# A nanobody against a YdhG-like protein from Actinotalea

A tyrosine on a loop of the target, a YdhG-like domain-containing protein from Actinotalea, sits among side chains from the starting nanobody's CDR1 and CDR3. Structures and binding effects here all come from computation, with nothing measured.

Target: MATRKPPAHRPEEVDAYLAALPVGQRDALDALRRQIRDVAPAATERVAYGVPSFHHDGPLVSYGAFRNHVSLVSQSPALIRRLADRLTGLDVSGSTIRFAPESPLPPEVVELVVRERLAENAARREARETGRTRGTAD

Starting nanobody: QVQLVESGGGLVQSGDSLRLSCTASGRTFSIFAMGWYRQAPGKRRELVADISTDGDTYYADSVKGRFTISRDNTKDTVYLQMNSLKPEDTAVYYCNALDLSDGEFYWGKGTQVTVSS

Predicted structure:
């Protein structure tokens, strides 16, 4: 096994990001990070866009602390729209599910979003170049 | 409603340079962190470069030293200067953005870059 990390895998950047947060946000996002890792153990992580981000077959999800909330960023508004009836009662906007640190997302929601993003990325990798499957990453 | 529009793609020869642009409309650009990804047929969509709102940059190893990401907040535009292009750089290039005020994420529709030997 090679001892070098892949260039895109920099978990120490994510460690530093989380360490700089107030305790409530840090604990909530540490838990979210572990939940995402459990669903996508082969994904790499680093700070991208100024926030913790996972990649697998392309961009997967981001998460972080924003102005007045924390968020799971699916990076796919189409996914969030498609899953709307499974996300009832959650604070969704575009590609993003917002939550308060004291009210973490249900683990099954995190699993659903990450699993569906993995499927979208796999389908995109395998899509033929016909023009019909080309669109936004949503 | 934010839209990202890429431009600057085209057909060039190996060794040439191109500059891609991605212009955001609909919201103040200075709050966006921006990125460039690329995807060739049958390949994974891969990171090329990203740039934070503060101007911190990151590059994939395959493009370090050849490509430069930059931003001009007065023009609501991120650039990708691509020097010493190789046939393996042939791909559709997508810009994307994260609005750091609310966590909204956007993709452009892509621009084709083709590098002939």
């Amino acid at each position: 096994m090679a001892t070098r990390k892949p260039p895109a895998h920099r978990p120490e950047e994510v460690d530093a990001y989380l360490a700089a947060l107030p305790v409530g946000q840090r604990d909530a996002l540490d838990a979210l990070r572990r939940q995402i890792r459990d669903v996508a153990p082969a994904a790499t992580e680093r700070v991208a866009y100024g926030v913790p981000s996972f990649h697998h077959d392309g961009p997967l999800v981001s998460y972080g602390a924003f102005r007045n909330h924390v968020s799971l960023v699916s990076q796919s508004p189409a996914l969030i729209r498609r899953l709307a009836d499974r996300l009832t009662g959650l604070d969704v906007s575009g590609s993003t599910i917002r939550f308060a640190p004291e009210s973490p997302l249900p683990p099954e929601v995190v699993e659903l979003v990450v699993r569906e993003r993995l499927a979208e990325n796999a389908a995109r990798r395998e899509a033929r170049e016909t023009g019909r499957t080309r669109g936004t990453a949503d | 409603q934010v839209q990202l529009v890429e431009s600057g793609g085209g057909l060039v020869q190996s060794g040439d340079s191109l500059r891609l642009s991605c212009t955001a409309s609909g919201r103040t650009f200075s709050i966006f962190a921006m990125g460039w990804y690329r995807q060739a047929p049958g390949k994974r969509r891969e990171l090329v470069a990203d740039i934070s709102t503060d101007g911190d940059t990151y590059y994939a190893d395959s493009v370090k030293g050849r490509f430069t990401i930059s931003r001009d907040n007065t023009k609501d535009t991120v650039y990708l200067q691509m020097n010493s292009l190789k046939p393996e750089d042939t791909a559709v290039y997508y810009c994307n953005a994260l609005d750091l005020s609310d966590g909204e994420f956007y993709w452009g529709k892509g621009t084709q870059v083709t590098v002939s030997s």

Numbering is sequential along each chain and follows no antibody scheme. Each mutant carries one nanobody substitution and is compared with the parent sequence, the best design so far.

## 1. Leu98Val

Leu98 in CDR3 packs against the target's Tyr49, Val51 and Phe66. The mutant is predicted to bind more weakly and has no reliable pose. Valine is also hydrophobic, but may be too short to fill this patch.

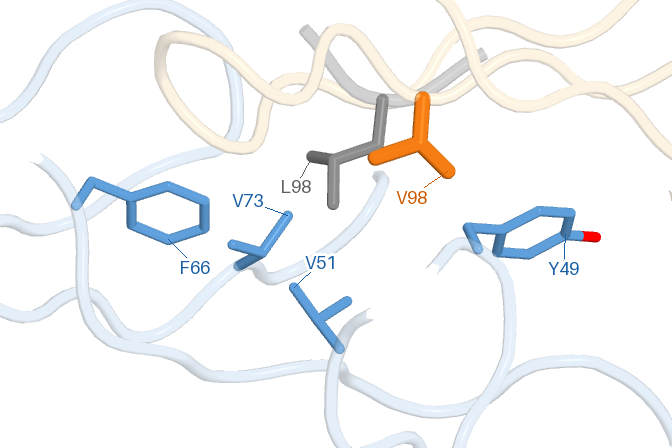
Leu98Val beside target Tyr49, Val51, Phe66 and Val73, with the old side chain gray, the new one orange and target residues blue. Only one of the repeated predictions is pictured each time, with dashes for its possible hydrogen bonds; only those that persist from model to model count as bonds in the text.

## 2. Phe105His

Phe105 in CDR3 rests on target Tyr49, Val73 and Gln75. With histidine, predicted binding is reduced and the complex is uncertain. A smaller, more polar ring probably suits this largely nonpolar surface less well.

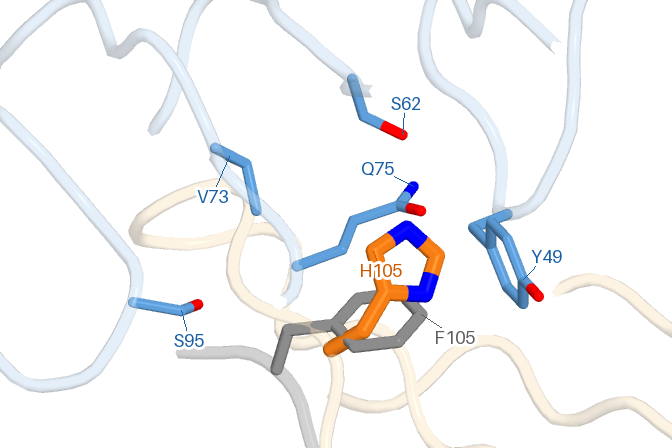
Phe105His, overlaid on the parent's pose, with target Tyr49, Val73 and Gln75.

## 3. Ser101Asp

Ser101 in CDR3 only grazes target Phe66 and Arg67. Aspartate comes out behind in the prediction, with no dependable pose. The nearby arginine might seem a natural partner, and the contacts leave the loss unexplained.

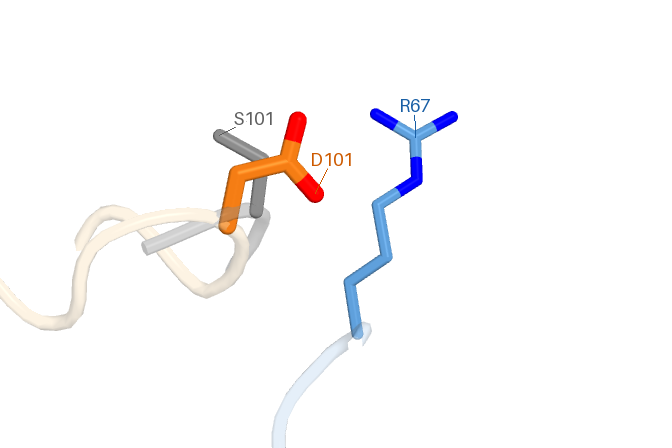
Ser101Asp, overlaid on the parent's pose, with target Arg67.

## 4. Tyr58Arg

Tyr58 in CDR2 lies against target Arg46. The arginine mutant is predicted to bind more weakly and cannot be placed with confidence. It likely suffers from trading a flat ring for a positive charge beside another positive charge.

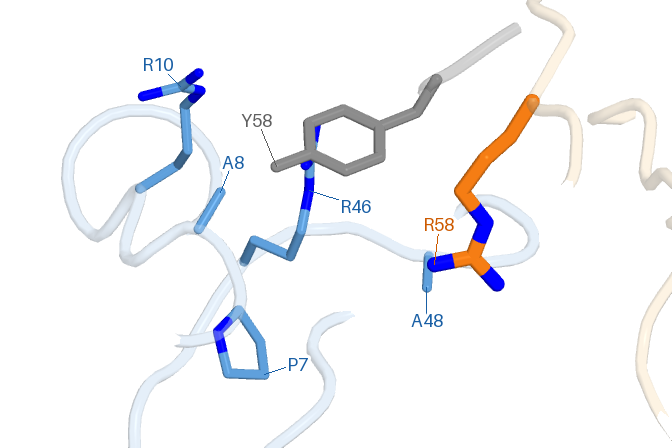
Tyr58Arg near target Pro7, Ala8, Arg10 and Arg46.

## 5. Asp102Tyr

Asp102 in CDR3 makes slight contact with target His69 and Arg98. Predicted binding is reduced, and no trustworthy pose emerges. The acid may offer a useful attraction to Arg98, or tyrosine may be too bulky for the loop.

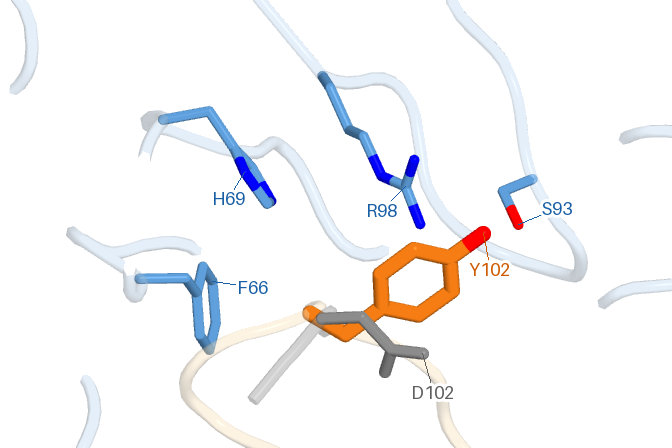
Asp102Tyr, overlaid on the parent's pose, with target Phe66, His69 and Arg98.

## 6. Leu100Asp

Leu100 in CDR3 brushes target Tyr49, Val51, Phe66 and Arg67. This mutant comes out behind in the prediction, its placement unresolved. A short, charged side chain plausibly loses contact with water here without reaching a partner.

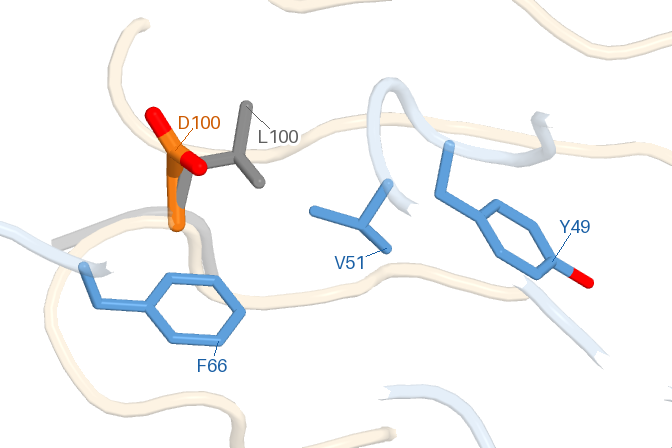
Leu100Asp beside target Tyr49, Val51 and Phe66.

## 7. Gly35His

Gly35, at the end of CDR1, is just within reach of target Tyr49. With histidine, the nanobody is predicted to bind more weakly and lacks a convincing pose. The added ring may take up space that the tyrosine needs.

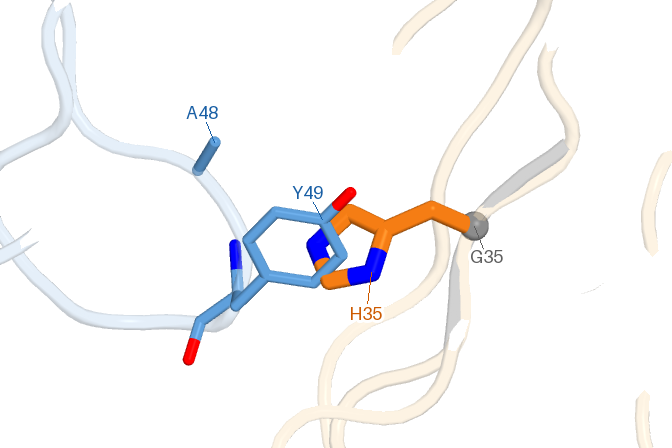
Gly35His, overlaid on the parent's pose, with target Ala48 and Tyr49.

## 8. Leu100Arg

The parent sequence still has Leu100, in light contact with target Tyr49, Val51, Phe66 and Arg67. With arginine, predicted binding is improved. Arg100 hydrogen-bonds to the backbone of target Tyr49 and packs against Gly50. Elsewhere, nanobody Gln39 now meets target Arg128, and nanobody Glu104 hydrogen-bonds to the backbone of target Ser95.

Arginine's length and hydrogen-bond donors probably let it engage a backbone carbonyl, which neither leucine nor aspartate can do. Leu100Arg joins the parent sequence.

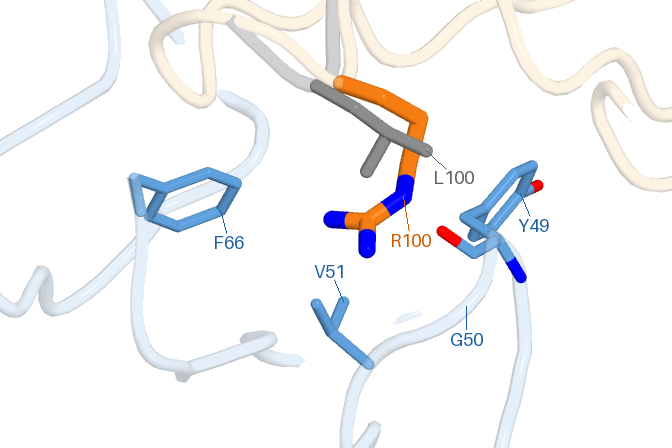
Leu100Arg beside target Tyr49, Gly50, Val51 and Phe66.

## 9. Gly103Val

Gly103 in CDR3 forms a backbone hydrogen bond with target Thr96. The mutant comes out far behind in the prediction. Val103 keeps that bond and packs against target Phe66, but the pose shifts: nanobody Arg100 loses its packing on target Gly50, and nanobody Glu104 lets go of target Ser93. Making room for a side chain seems to cost more than the new contact returns.

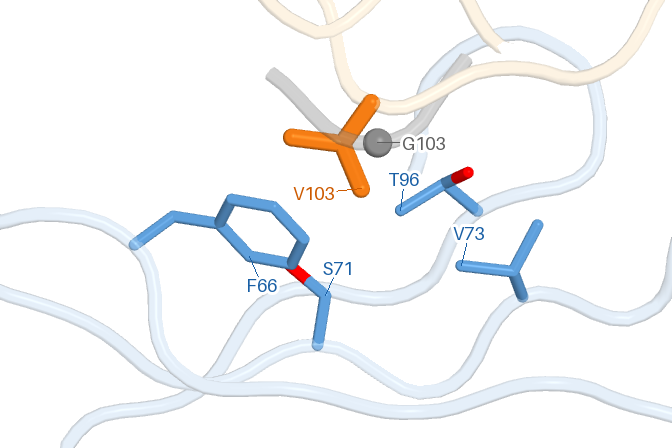
Gly103Val among target Phe66, Ser71, Val73 and Thr96.

## 10. Tyr58Phe

In the current parent sequence, Tyr58 leans on target Arg46 and hydrogen-bonds to the backbone of Pro7. The phenylalanine mutant is predicted to bind much more tightly. Phe58 gives up the hydrogen bond but packs against target Ala8 and Arg10 as well as Arg46. Nanobody Arg45 loses contact with target Arg124, and Glu104 loses its bond to target Ser95.

Without the hydroxyl, the ring can probably settle more snugly against the alanine and the arginines, with none of the repulsion expected for Arg58. Tyr58Phe is carried forward.

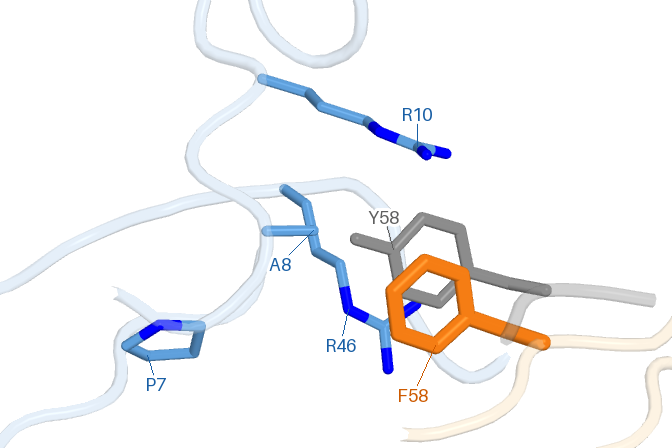
Tyr58Phe near target Pro7, Ala8, Arg10 and Arg46.

## 11. Asn96Leu

Asn96 in CDR3 both touches and hydrogen-bonds to target Tyr49. Predicted binding is sharply reduced, leaving no credible pose. Leucine is similar in size but has no polar group, so it likely leaves the tyrosine without a needed partner.

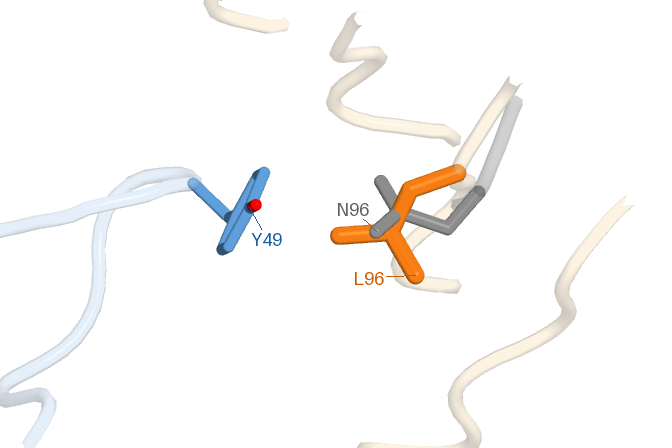
Asn96Leu beside target Tyr49.

## 12. Arg100Lys

Arg100 bonds to the backbone of target Tyr49 and lies against Gly50. Lysine comes out behind in the prediction. It keeps the Gly50 contact but loses the hydrogen bond, suggesting that the reach and shape of arginine's guanidinium group matter beyond its charge.

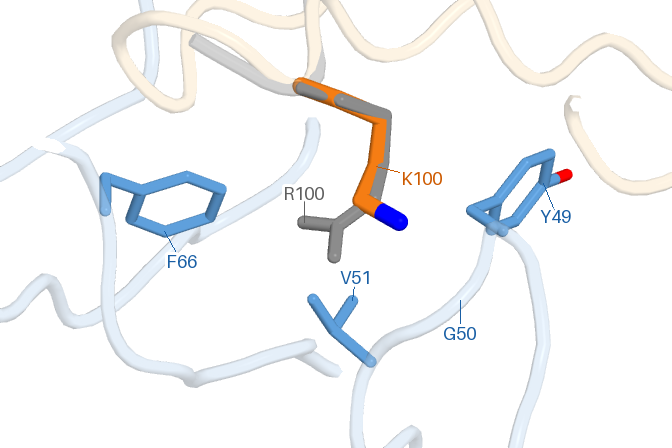
Arg100Lys beside target Tyr49, Gly50, Val51 and Phe66.

## 13. Ser101Thr

Ser101 remains at the fringe of target Phe66 and Arg67. The threonine mutant is predicted to bind more tightly. Its contacts are just as faint, so they do not explain the gain. Threonine's branching may steady the loop while keeping the neutral hydroxyl that aspartate lacks. Ser101Thr enters the parent sequence.

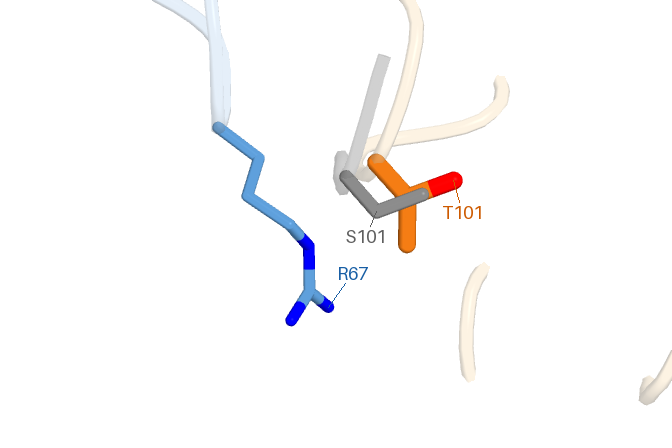
Ser101Thr near target Arg67.

## 14. Ala33Gly

Ala33 in CDR1 presses against target Tyr49. With glycine, predicted binding is greatly reduced and the pose is in doubt. Removing the methyl group probably opens a gap beside the ring, and may also loosen the backbone.

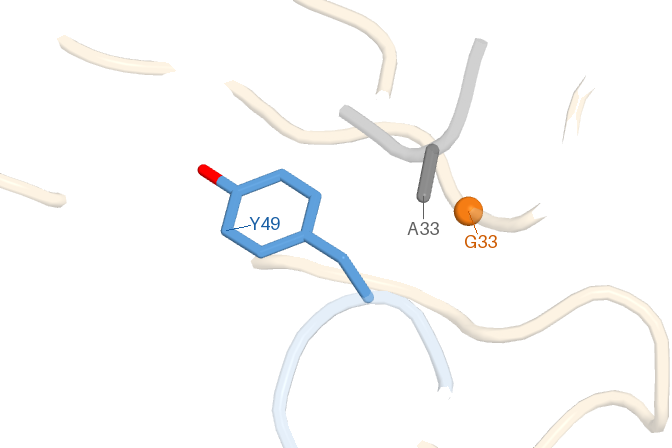
Ala33Gly beside target Tyr49.

## 15. Asp50Leu

Asp50 in CDR2 forms a salt bridge with target Arg46. The mutant is predicted to bind far more weakly, with no reliable complex. Leucine cannot pair with the arginine, whose charge is presumably left uncompensated at the interface.

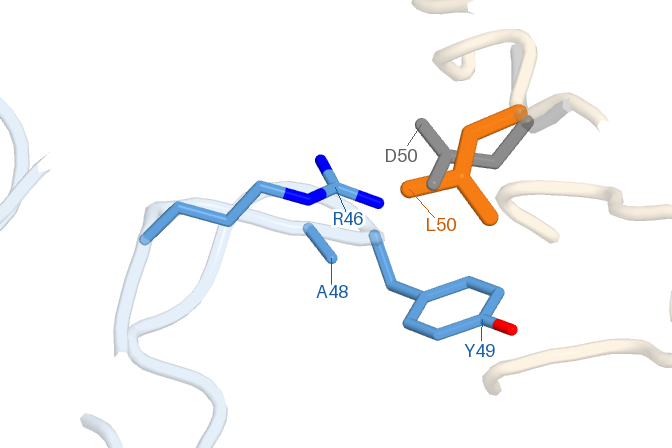
Asp50Leu, overlaid on the parent's pose, with target Arg46, Ala48 and Tyr49.

## 16. Gly103Leu

Gly103 still holds target Thr96 through a backbone hydrogen bond. Leucine comes out far behind in the prediction, and its pose is uncertain. Together with valine, it suggests that this position has little room or needs a backbone shape that favors glycine.

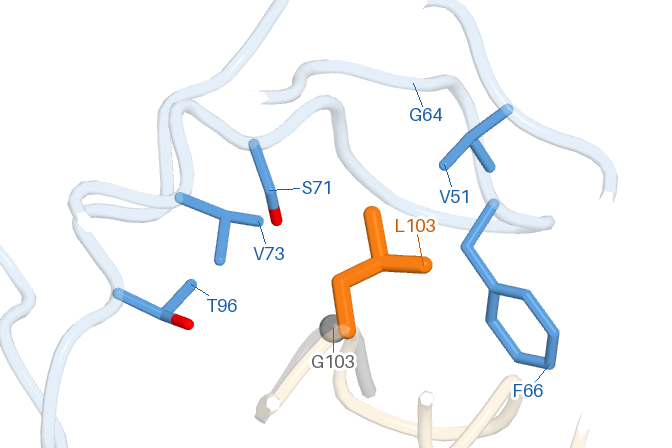
Gly103Leu among target Val51, Phe66, Val73 and Thr96.

## The resulting design

The best design combines Tyr58Phe, Leu100Arg and Ser101Thr. It is predicted to bind much more tightly than the starting nanobody, and its interface is modelled with confidence.

Final nanobody: QVQLVESGGGLVQSGDSLRLSCTASGRTFSIFAMGWYRQAPGKRRELVADISTDGDTFYADSVKGRFTISRDNTKDTVYLQMNSLKPEDTAVYYCNALDRTDGEFYWGKGTQVTVSS

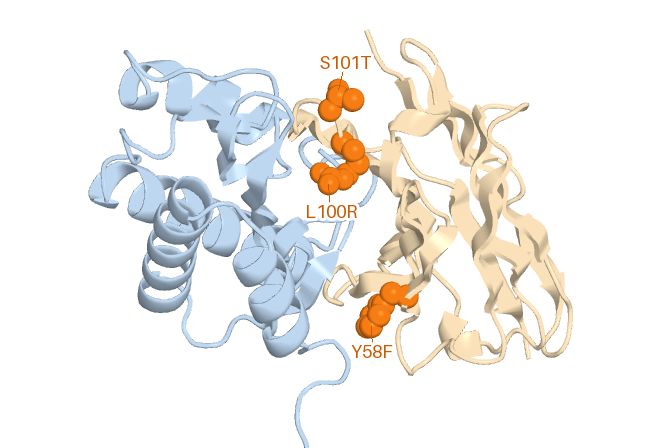
The final complex, with the target pale blue, the nanobody pale orange and the substituted side chains as orange spheres.

## What this target wants

The predictions favor a close enclosure of target Tyr49. On the nanobody, that means a methyl group from Ala33, a hydrogen bond from Asn96, hydrophobic packing from Leu98 and Phe105, and Arg100 reaching the tyrosine's backbone. Around target Arg46, they favor an acid at nanobody position 50 and a nonpolar aromatic ring at 58.

In CDR3, they also prefer threonine at 101, aspartate over tyrosine at 102, and glycine at 103 against target Thr96. Nanobody Glu104 engages target Ser93 and Arg98, and framework residues such as Tyr37 and Trp107 add contacts, though no mutant tests these positions.

The predictions argue against added bulk at nanobody positions 35 and 103, smaller side chains at 33, 98 and 105, acids at 100 and 101, a positive charge at 58, and hydrophobic replacements for the polar partners at 50 and 96.